Recognition of a DUF6894 family protein by a designed nanobody

The starting design was a nanobody of 122 residues that had no well-defined seat on its target, a DUF6894 family protein from Phenylobacterium sp. Every structure and effect described here came from a computed assessment of the interface, not from measurement.

Target sequence: MARYYFHAENGRRVVDEQGSDYENDAAARHAALRLLCEMLPMMEQHLWRGRPARVLVTNAAQEEVFVLTVEATASDI

Starting nanobody: QVQLQESGGGSVQAGGSLKLSCAASGRTISDIVLGWFRQAPGQDREFVATITRSGHTLYADSVKGRFTISRDNAKNTGYLQMNSLKPEDTAVYYCAAFIIDDGSFSPDNDYWGQGTQVTVSS

Folding the sequences together gives this model.
Amino acid sequence: MARYYFHAENGRRVVDEQGSDYENDAAARHAALRLLCEMLPMMEQHLWRGRPARVLVTNAAQEEVFVLTVEATASDI
Amino acid sequence: QVQLQESGGGSVQAGGSLKLSCAASGRTISDIVLGWFRQAPGQDREFVATITRSGHTLYADSVKGRFTISRDNAKNTGYLQMNSLKPEDTAVYYCAAFIIDDGSFSPDNDYWGQGTQVTVSS
Repeated sequence: MARYYFHAENGRRVVDEQGSDYENDAAARHAALRLLCEMLPMMEQHLWRGRPARVLVTNAAQEEVFVLTVEATASDI
Repeated sequence: QVQLQESGGGSVQAGGSLKLSCAASGRTISDIVLGWFRQAPGQDREFVATITRSGHTLYADSVKGRFTISRDNAKNTGYLQMNSLKPEDTAVYYCAAFIIDDGSFSPDNDYWGQGTQVTVSS
């Protein structure tokens, strides 16, 4: 079990102070995908204004483990 | 399908506290992604906090450590506890719900309250 922190960036930083425990990195990647899907409606306005939506996952040492990025490229920005 | 009603706004001096409520009907609050947004005059609506269906809470940097989002499933109500308020927090605060059924991301799945005014005087 390791503690992972799930941070979002879409023009403004959204910080996860609580974290969650997962068995391994693969479990954390699955959780990050689910979180991204739940958060995208909240980020939609910024996404279409050309701001990428990101979920950054860090460990207990605050080191980046992985990042998921969604970018809209058909925008007329 | 979801109706949201905010309450608990008002005027407070800087350094004070307020607790906003978001009463939901039509859906169980644990089945929605609940968020708080705010809009000051002449500015874009900005994200404040969200609580996911799994209970993950996320906050904008500008409110980190001062605001706490929560929910009470028995009352079908979400909350935003706002401490150490600053004049910069003055805005209309909106609660929002996003329903994600079977992976649908239609704009018809987002719901907004009418807003509650928060005024913080120095």

Residues are numbered sequentially along each chain, not by an antibody scheme. Each variant was made by editing the parent sequence, meaning the best nanobody up to that point, and was compared with it.

The first variant carried L34->K in CDR1, the first of the nanobody's binding loops, where the leucine had no assignable target partner. The edit was predicted to impair binding. The complex stayed ill-defined, so contacts offered no explanation, although this position usually faces the nanobody core, where a charge would be costly.

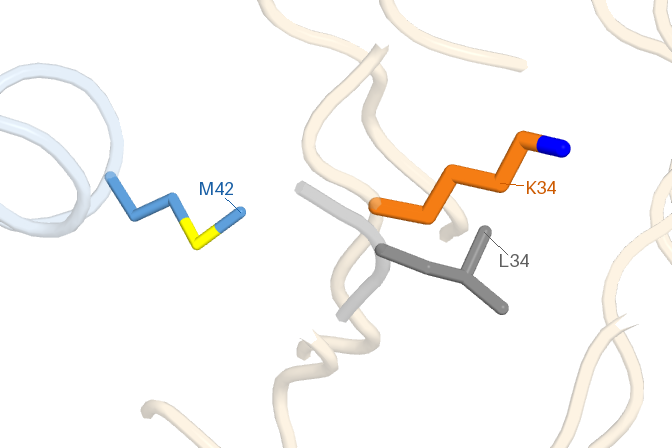
The L34->K edit near target M42, with the old side chain in gray, the new one in orange and the target in blue. In every panel, a dashed line is a polar contact in that particular model; the description keeps to bonds found in a majority of the models.

L34->I/A96->F combined a differently branched side chain in CDR1 with an aromatic ring at the base of CDR3, again at positions without known partners. It yielded a binder expected to grip the target less firmly than the parent sequence. No clear placement emerged. Crowding within the nanobody was a possible cause, but neither edit was tested alone.

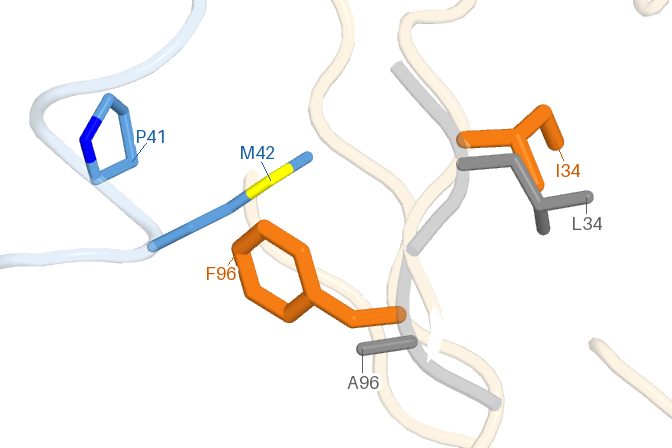
L34->I/A96->F, shown with target P41 and M42.

G35->A/F98->L added a methyl group in CDR1 and removed a ring in CDR3, where contacts were likewise undefined. In predicted binding, the pair made the nanobody inferior to the parent sequence. Its position on the target remained uncertain, leaving the loss unexplained.

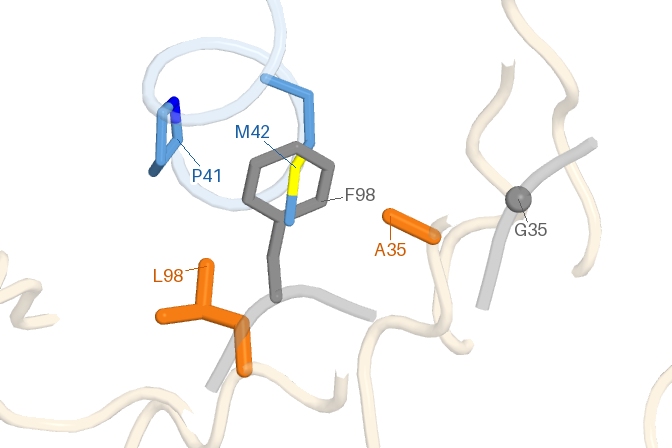
G35->A/F98->L, shown with target P41 and M42.

In CDR2, T50->F/R53->N enlarged one residue and neutralized another, neither of which had an established contact. The model indicated that these edits probably weakened binding. There was still no reliable interface to interpret, and the starting design remained the parent sequence.

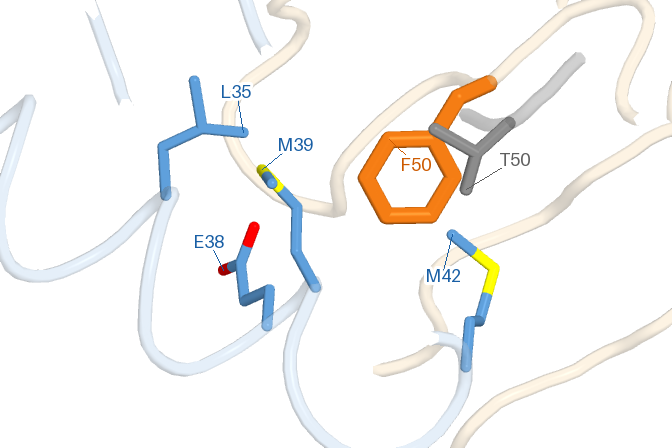
T50->F, shown with target L35, E38, M39 and M42.

T57->K replaced a CDR2 threonine, also without a defined partner, with a long, positively charged side chain. The resulting binder was predicted to hold the target more firmly, and it became the parent sequence. The nanobody now took up a definite position, with K57 just grazing target V15, D16 and Q18. Such light contact suggested attraction to the acidic patch around target D16 more than a close fit.

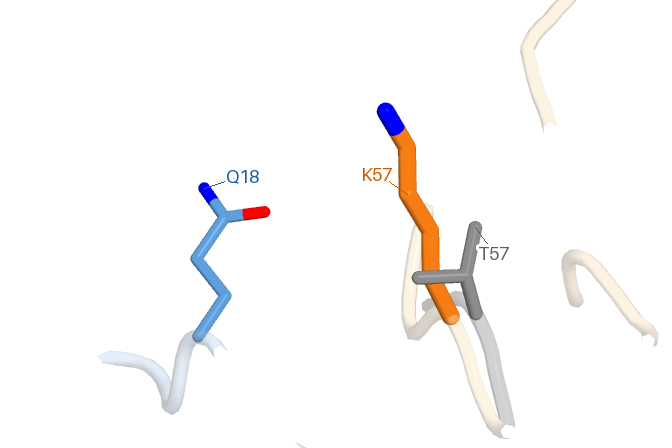
T57->K, shown with target Q18.

I100->V trimmed one carbon from a CDR3 residue that rested on target E38 and P41. In modelled binding, the variant was on par with the parent sequence, and it was not kept. Valine still met target P41 but no longer reached E38, and binder L58 lost its contact with target V15. Those particular contacts apparently contributed little.

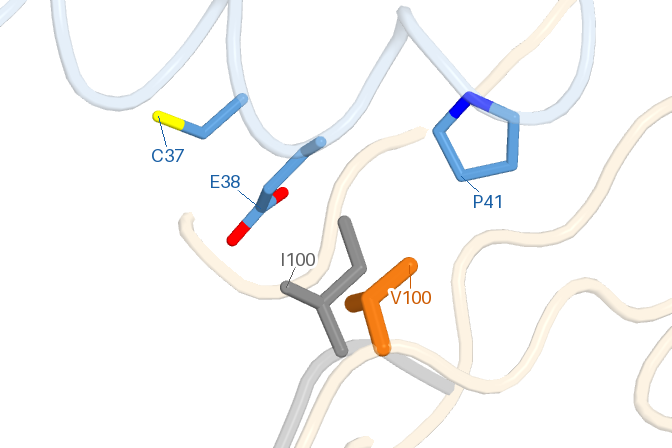
I100->V, shown with target C37, E38 and P41.

V33->T/F105->Y introduced hydroxyl groups at two nonpolar sites: V33 in CDR1 lay against target E38, and F105 in CDR3 against target C37 and P41. The pair was predicted to impair binding, and the nanobody could no longer be placed reliably. Burying a polar group without a partner might have been responsible, though the two edits could not be separated.

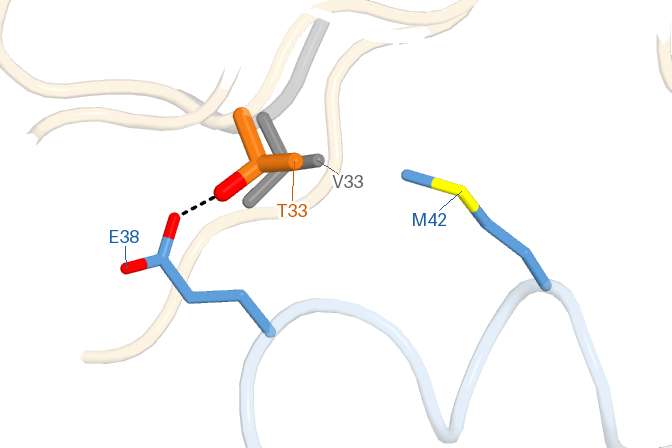
V33->T, shown with target E38 and M42.

H56->R changed a CDR2 histidine that lay against target F6 and L35. It gave a binder expected to grip more firmly than the parent sequence, and it was carried forward. Arginine preserved both nonpolar contacts while adding a salt bridge to target D16 and hydrogen bonds to target S20 and Y22. Elsewhere, binder D61 met target R13, and binder T52 lost a hydrogen bond to target E38. The likely advantage was that arginine matched both parts of a mixed site, its hydrocarbon stem suiting the nonpolar residues and its guanidinium tip the polar ones.

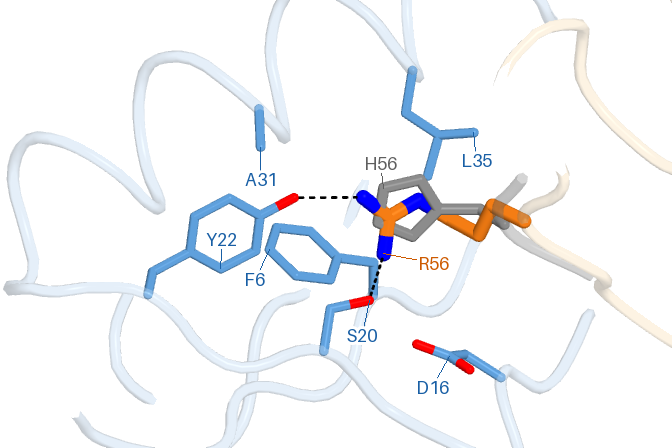
H56->R, shown with target F6, D16, S20, Y22, A31 and L35.

R56->L put a purely nonpolar side chain in place of the arginine that spanned target F6, L35, D16, S20 and Y22. Predicted binding was far inferior to that of the parent sequence, and the complex lost its defined arrangement. Leucine could supply neither the salt bridge nor the hydrogen bonds, and its branched shape may also have fitted poorly.

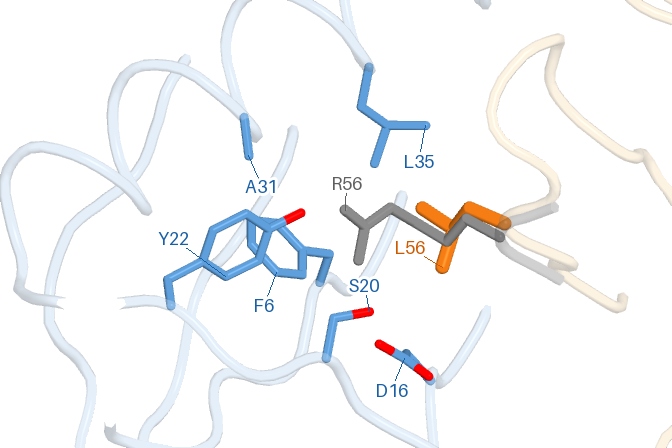
R56->L, shown with target F6, D16, S20, Y22, A31 and L35.

R56->N/Y59->L altered the same arginine along with a CDR2 tyrosine, which touched target E17 and shared a backbone hydrogen bond with target V15. Together the edits were computed to weaken binding. N56 retained only the contact with target L35, while L59 kept the backbone bond but not the contact with target E17. Binder L58 gained target M39, whereas binder T52 and F98 parted from target E38 and P41, respectively. Asparagine was probably too short to span the site, although this variant did not isolate its effect.

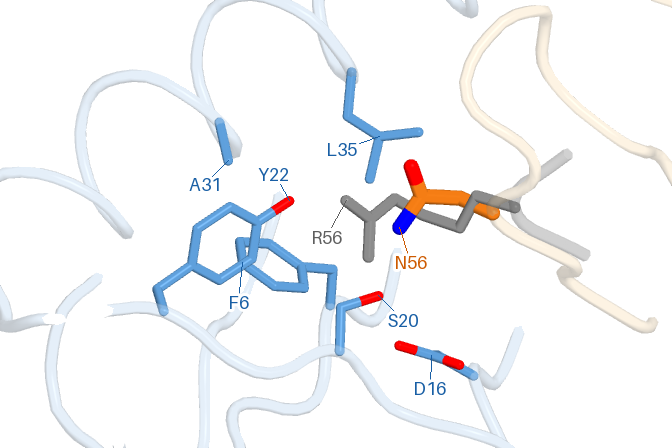
R56->N, shown with target F6, D16, S20, Y22, A31 and L35.

G103->D/D110->G in effect moved a negative charge along CDR3. G103 had no lasting contact, and D110 only brushed target P41. The resulting binder was predicted to hold on more firmly and became the parent sequence. Neither new residue engaged the target consistently, and both the salt bridge from binder E46 to target R12 and the packing of binder D61 against target R13 disappeared. The contacts therefore did not explain the gain, which may have reflected a change in the loop's preferred shape.

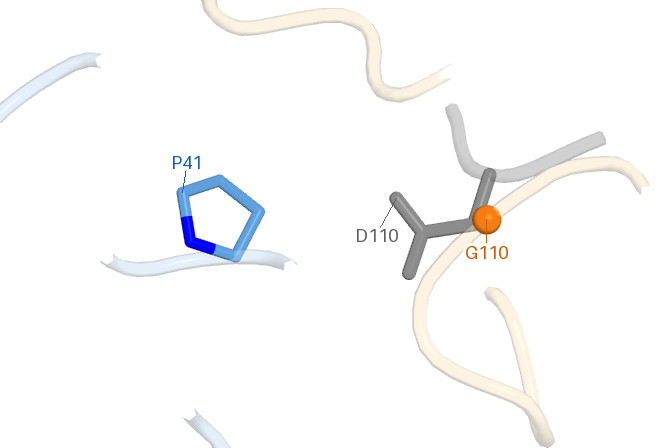
D110->G, shown with target P41.

K57->Q/P107->G neutralized the lysine that skimmed target V15 and D16 and replaced a CDR3 proline that had no regular partner. In computed binding, the variant fell below the parent sequence. Q57 lightly touched target V15, D16 and Q18, and the G107 backbone formed a hydrogen bond to target E44. The lost charge, a looser loop or both presumably outweighed that new bond.

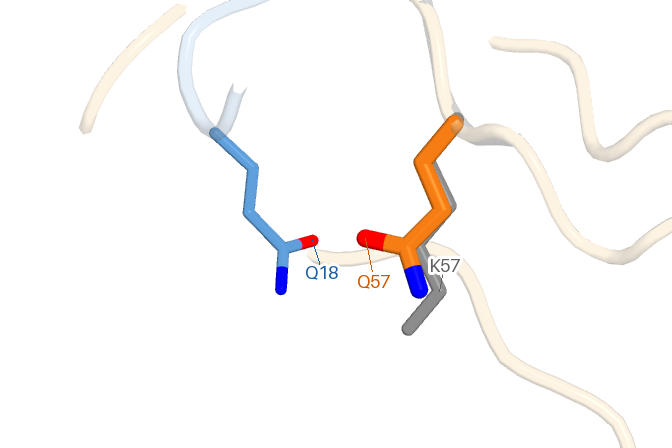
K57->Q, shown with target Q18.

T52->E/R56->P changed a CDR2 threonine resting on target E38 and the arginine anchored at target D16 and its neighbors. The pair was predicted to impair binding severely, and no dependable arrangement remained. Proline could not reproduce the arginine's polar bonds and may have distorted the loop, while the new glutamate may have been repelled by target E38.

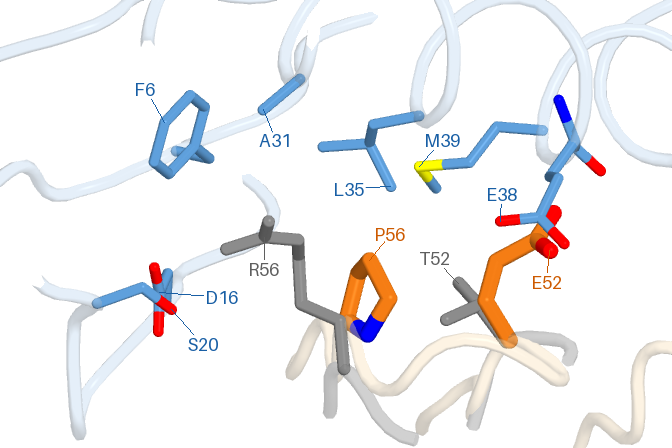
T52->E/R56->P overlaid on the parent sequence's pose, with target F6, D16, S20, A31, L35, E38 and M39.

P107->R placed a long, charged side chain at the CDR3 proline, which lacked a persistent contact. It yielded a binder expected to grip about as firmly as the parent sequence, so proline was retained. The arginine found no stable partner either, suggesting that a side chain here could stay largely in solvent.

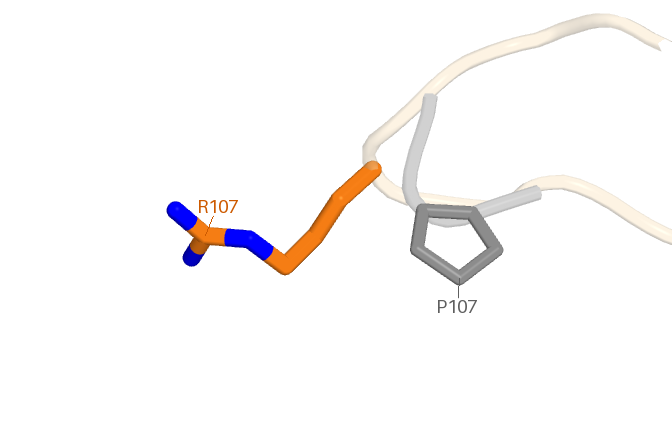
P107->R, with no target residue near enough to be drawn.

R56->Y/P107->F put aromatic rings in place of the arginine at the mixed site and the unengaged proline. In modelled binding, the variant was far inferior to the parent sequence. The nanobody shifted, with Y56 lying against target D16 and L35 and hydrogen bonding to the backbone of target F6. In CDR3, F107 met target L40 and P41, I100 reached target C37, and F105 reached target L33. Meanwhile, binder F47 left target V14, binder L58 left target V15, and binder Y59 lost its backbone bond to that same valine. Extra packing on the helical side apparently could not make up for losing the salt bridge and the hold on the strand.

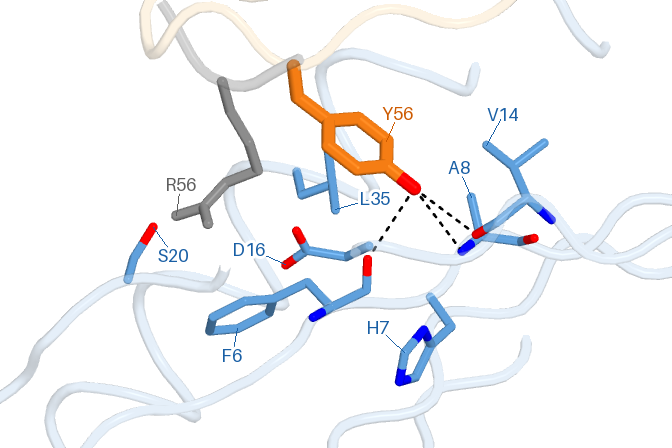
R56->Y, shown with target F6, H7, A8, V14, D16, S20 and L35.

S104->T/F105->Y added a methyl and a hydroxyl group to adjacent CDR3 residues, neither of which then had a sustained contact. The edits were predicted to improve binding, and both were kept. The new residues also stayed free of the target, but binder R53 now leaned on target E38, and binder N109 settled against target P41 and hydrogen bonded to its backbone. The benefit was plausibly indirect, through loop positioning. F105->Y had now appeared in both a losing and a winning pair, which cast suspicion on V33->T in the earlier one, although the parent sequences differed.

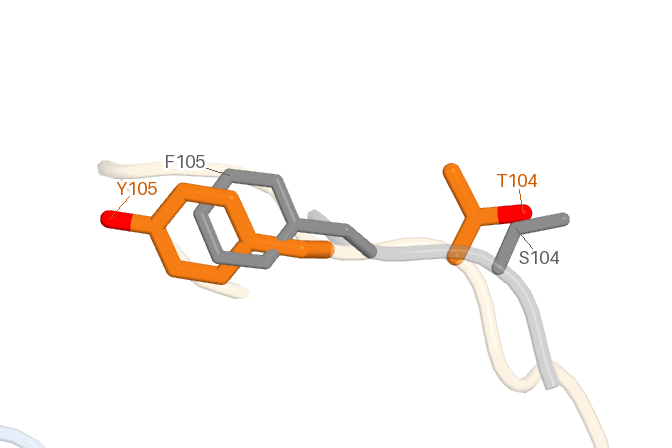
S104->T/F105->Y, with no target residue near enough to be drawn.

Y59->L was made alone, at the tyrosine whose backbone paired with target V15. The binder was expected to hold about as firmly as the parent sequence, and the edit was not adopted. The backbone bond survived, and binder T50 gained a contact with target M42. A main-chain interaction evidently had little need of the ring, which pointed to R56->N as the likelier cause of the loss with R56->N/Y59->L.

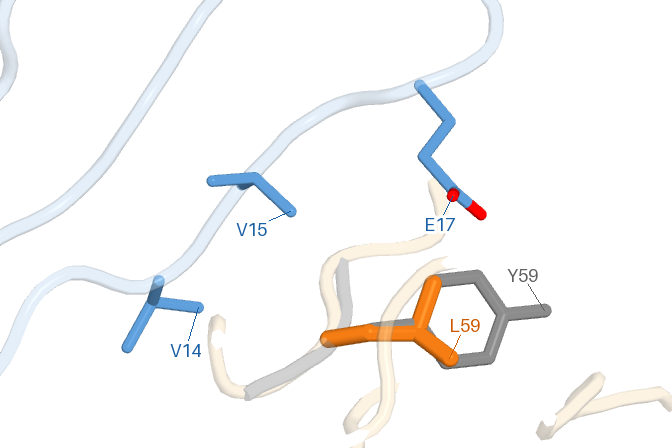
Y59->L, shown with target V14, V15 and E17.

R56->M substituted a flexible, uncharged chain for the arginine that lay on target F6 and L35 and bonded to target D16, S20 and Y22. Predicted binding was inferior to that of the parent sequence. Methionine kept both nonpolar contacts but none of the polar ones. It cost less than leucine had in an earlier parent sequence, suggesting that an unbranched stem suited the site while the charged tip supplied the further advantage.

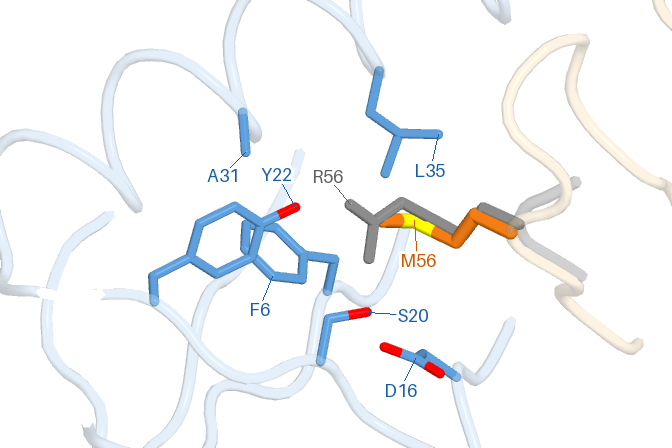
R56->M, shown with target F6, D16, S20, Y22, A31 and L35.

The best design overall carried H56->R/T57->K/G103->D/S104->T/F105->Y/D110->G. It was predicted to bind far better than the starting design, with a confidently modelled interface.

Final nanobody: QVQLQESGGGSVQAGGSLKLSCAASGRTISDIVLGWFRQAPGQDREFVATITRSGRKLYADSVKGRFTISRDNAKNTGYLQMNSLKPEDTAVYYCAAFIIDDDTYSPDNGYWGQGTQVTVSS

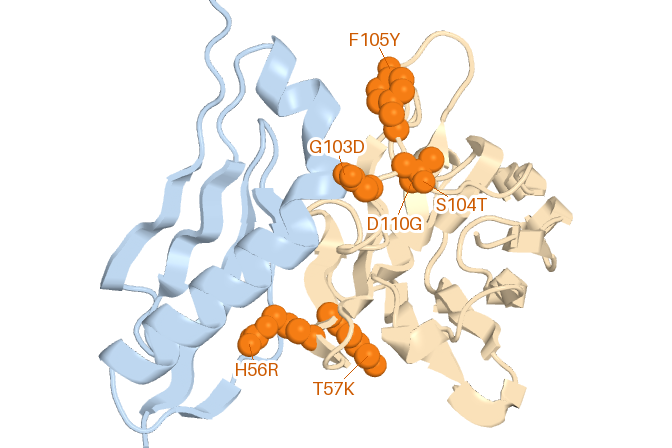
The whole final complex, with the target in pale blue, the binder in pale orange and the side chains that differ from the start as orange spheres.

The predictions favored, most clearly, arginine at binder position 56, where one side chain could cover target F6 and L35 and also bond to target D16, S20 and Y22. Beside it they favored lysine at 57, perhaps for its charge. The adjoining binder residues held the target strand: L58 and F47 supplied nonpolar packing around target V14, Y59 and D61 made backbone bonds to target V15 and R13, respectively, and E46 again formed its salt bridge with target R12. Position 59 accepted either tyrosine or leucine.

On the helical side, the favored design covered target P41 and M42 with the hydrophobic binder residues F37, F47, F98 and I100. Binder V33, T52 and R53 surrounded target E38, with R53 providing a salt bridge, and binder N109 hydrogen bonded to target E44 and the backbone of target P41. Most of these roles were read from the modelled complex and not tested singly. The CDR3 gains came from paired edits whose new residues made no lasting contact, so positions outside the interface also mattered.

The predictions argued against uncharged replacements for binder R56, against lysine at the probably buried binder position 34 and, more tentatively, against trading the hold on the target strand for extra packing on the helical side.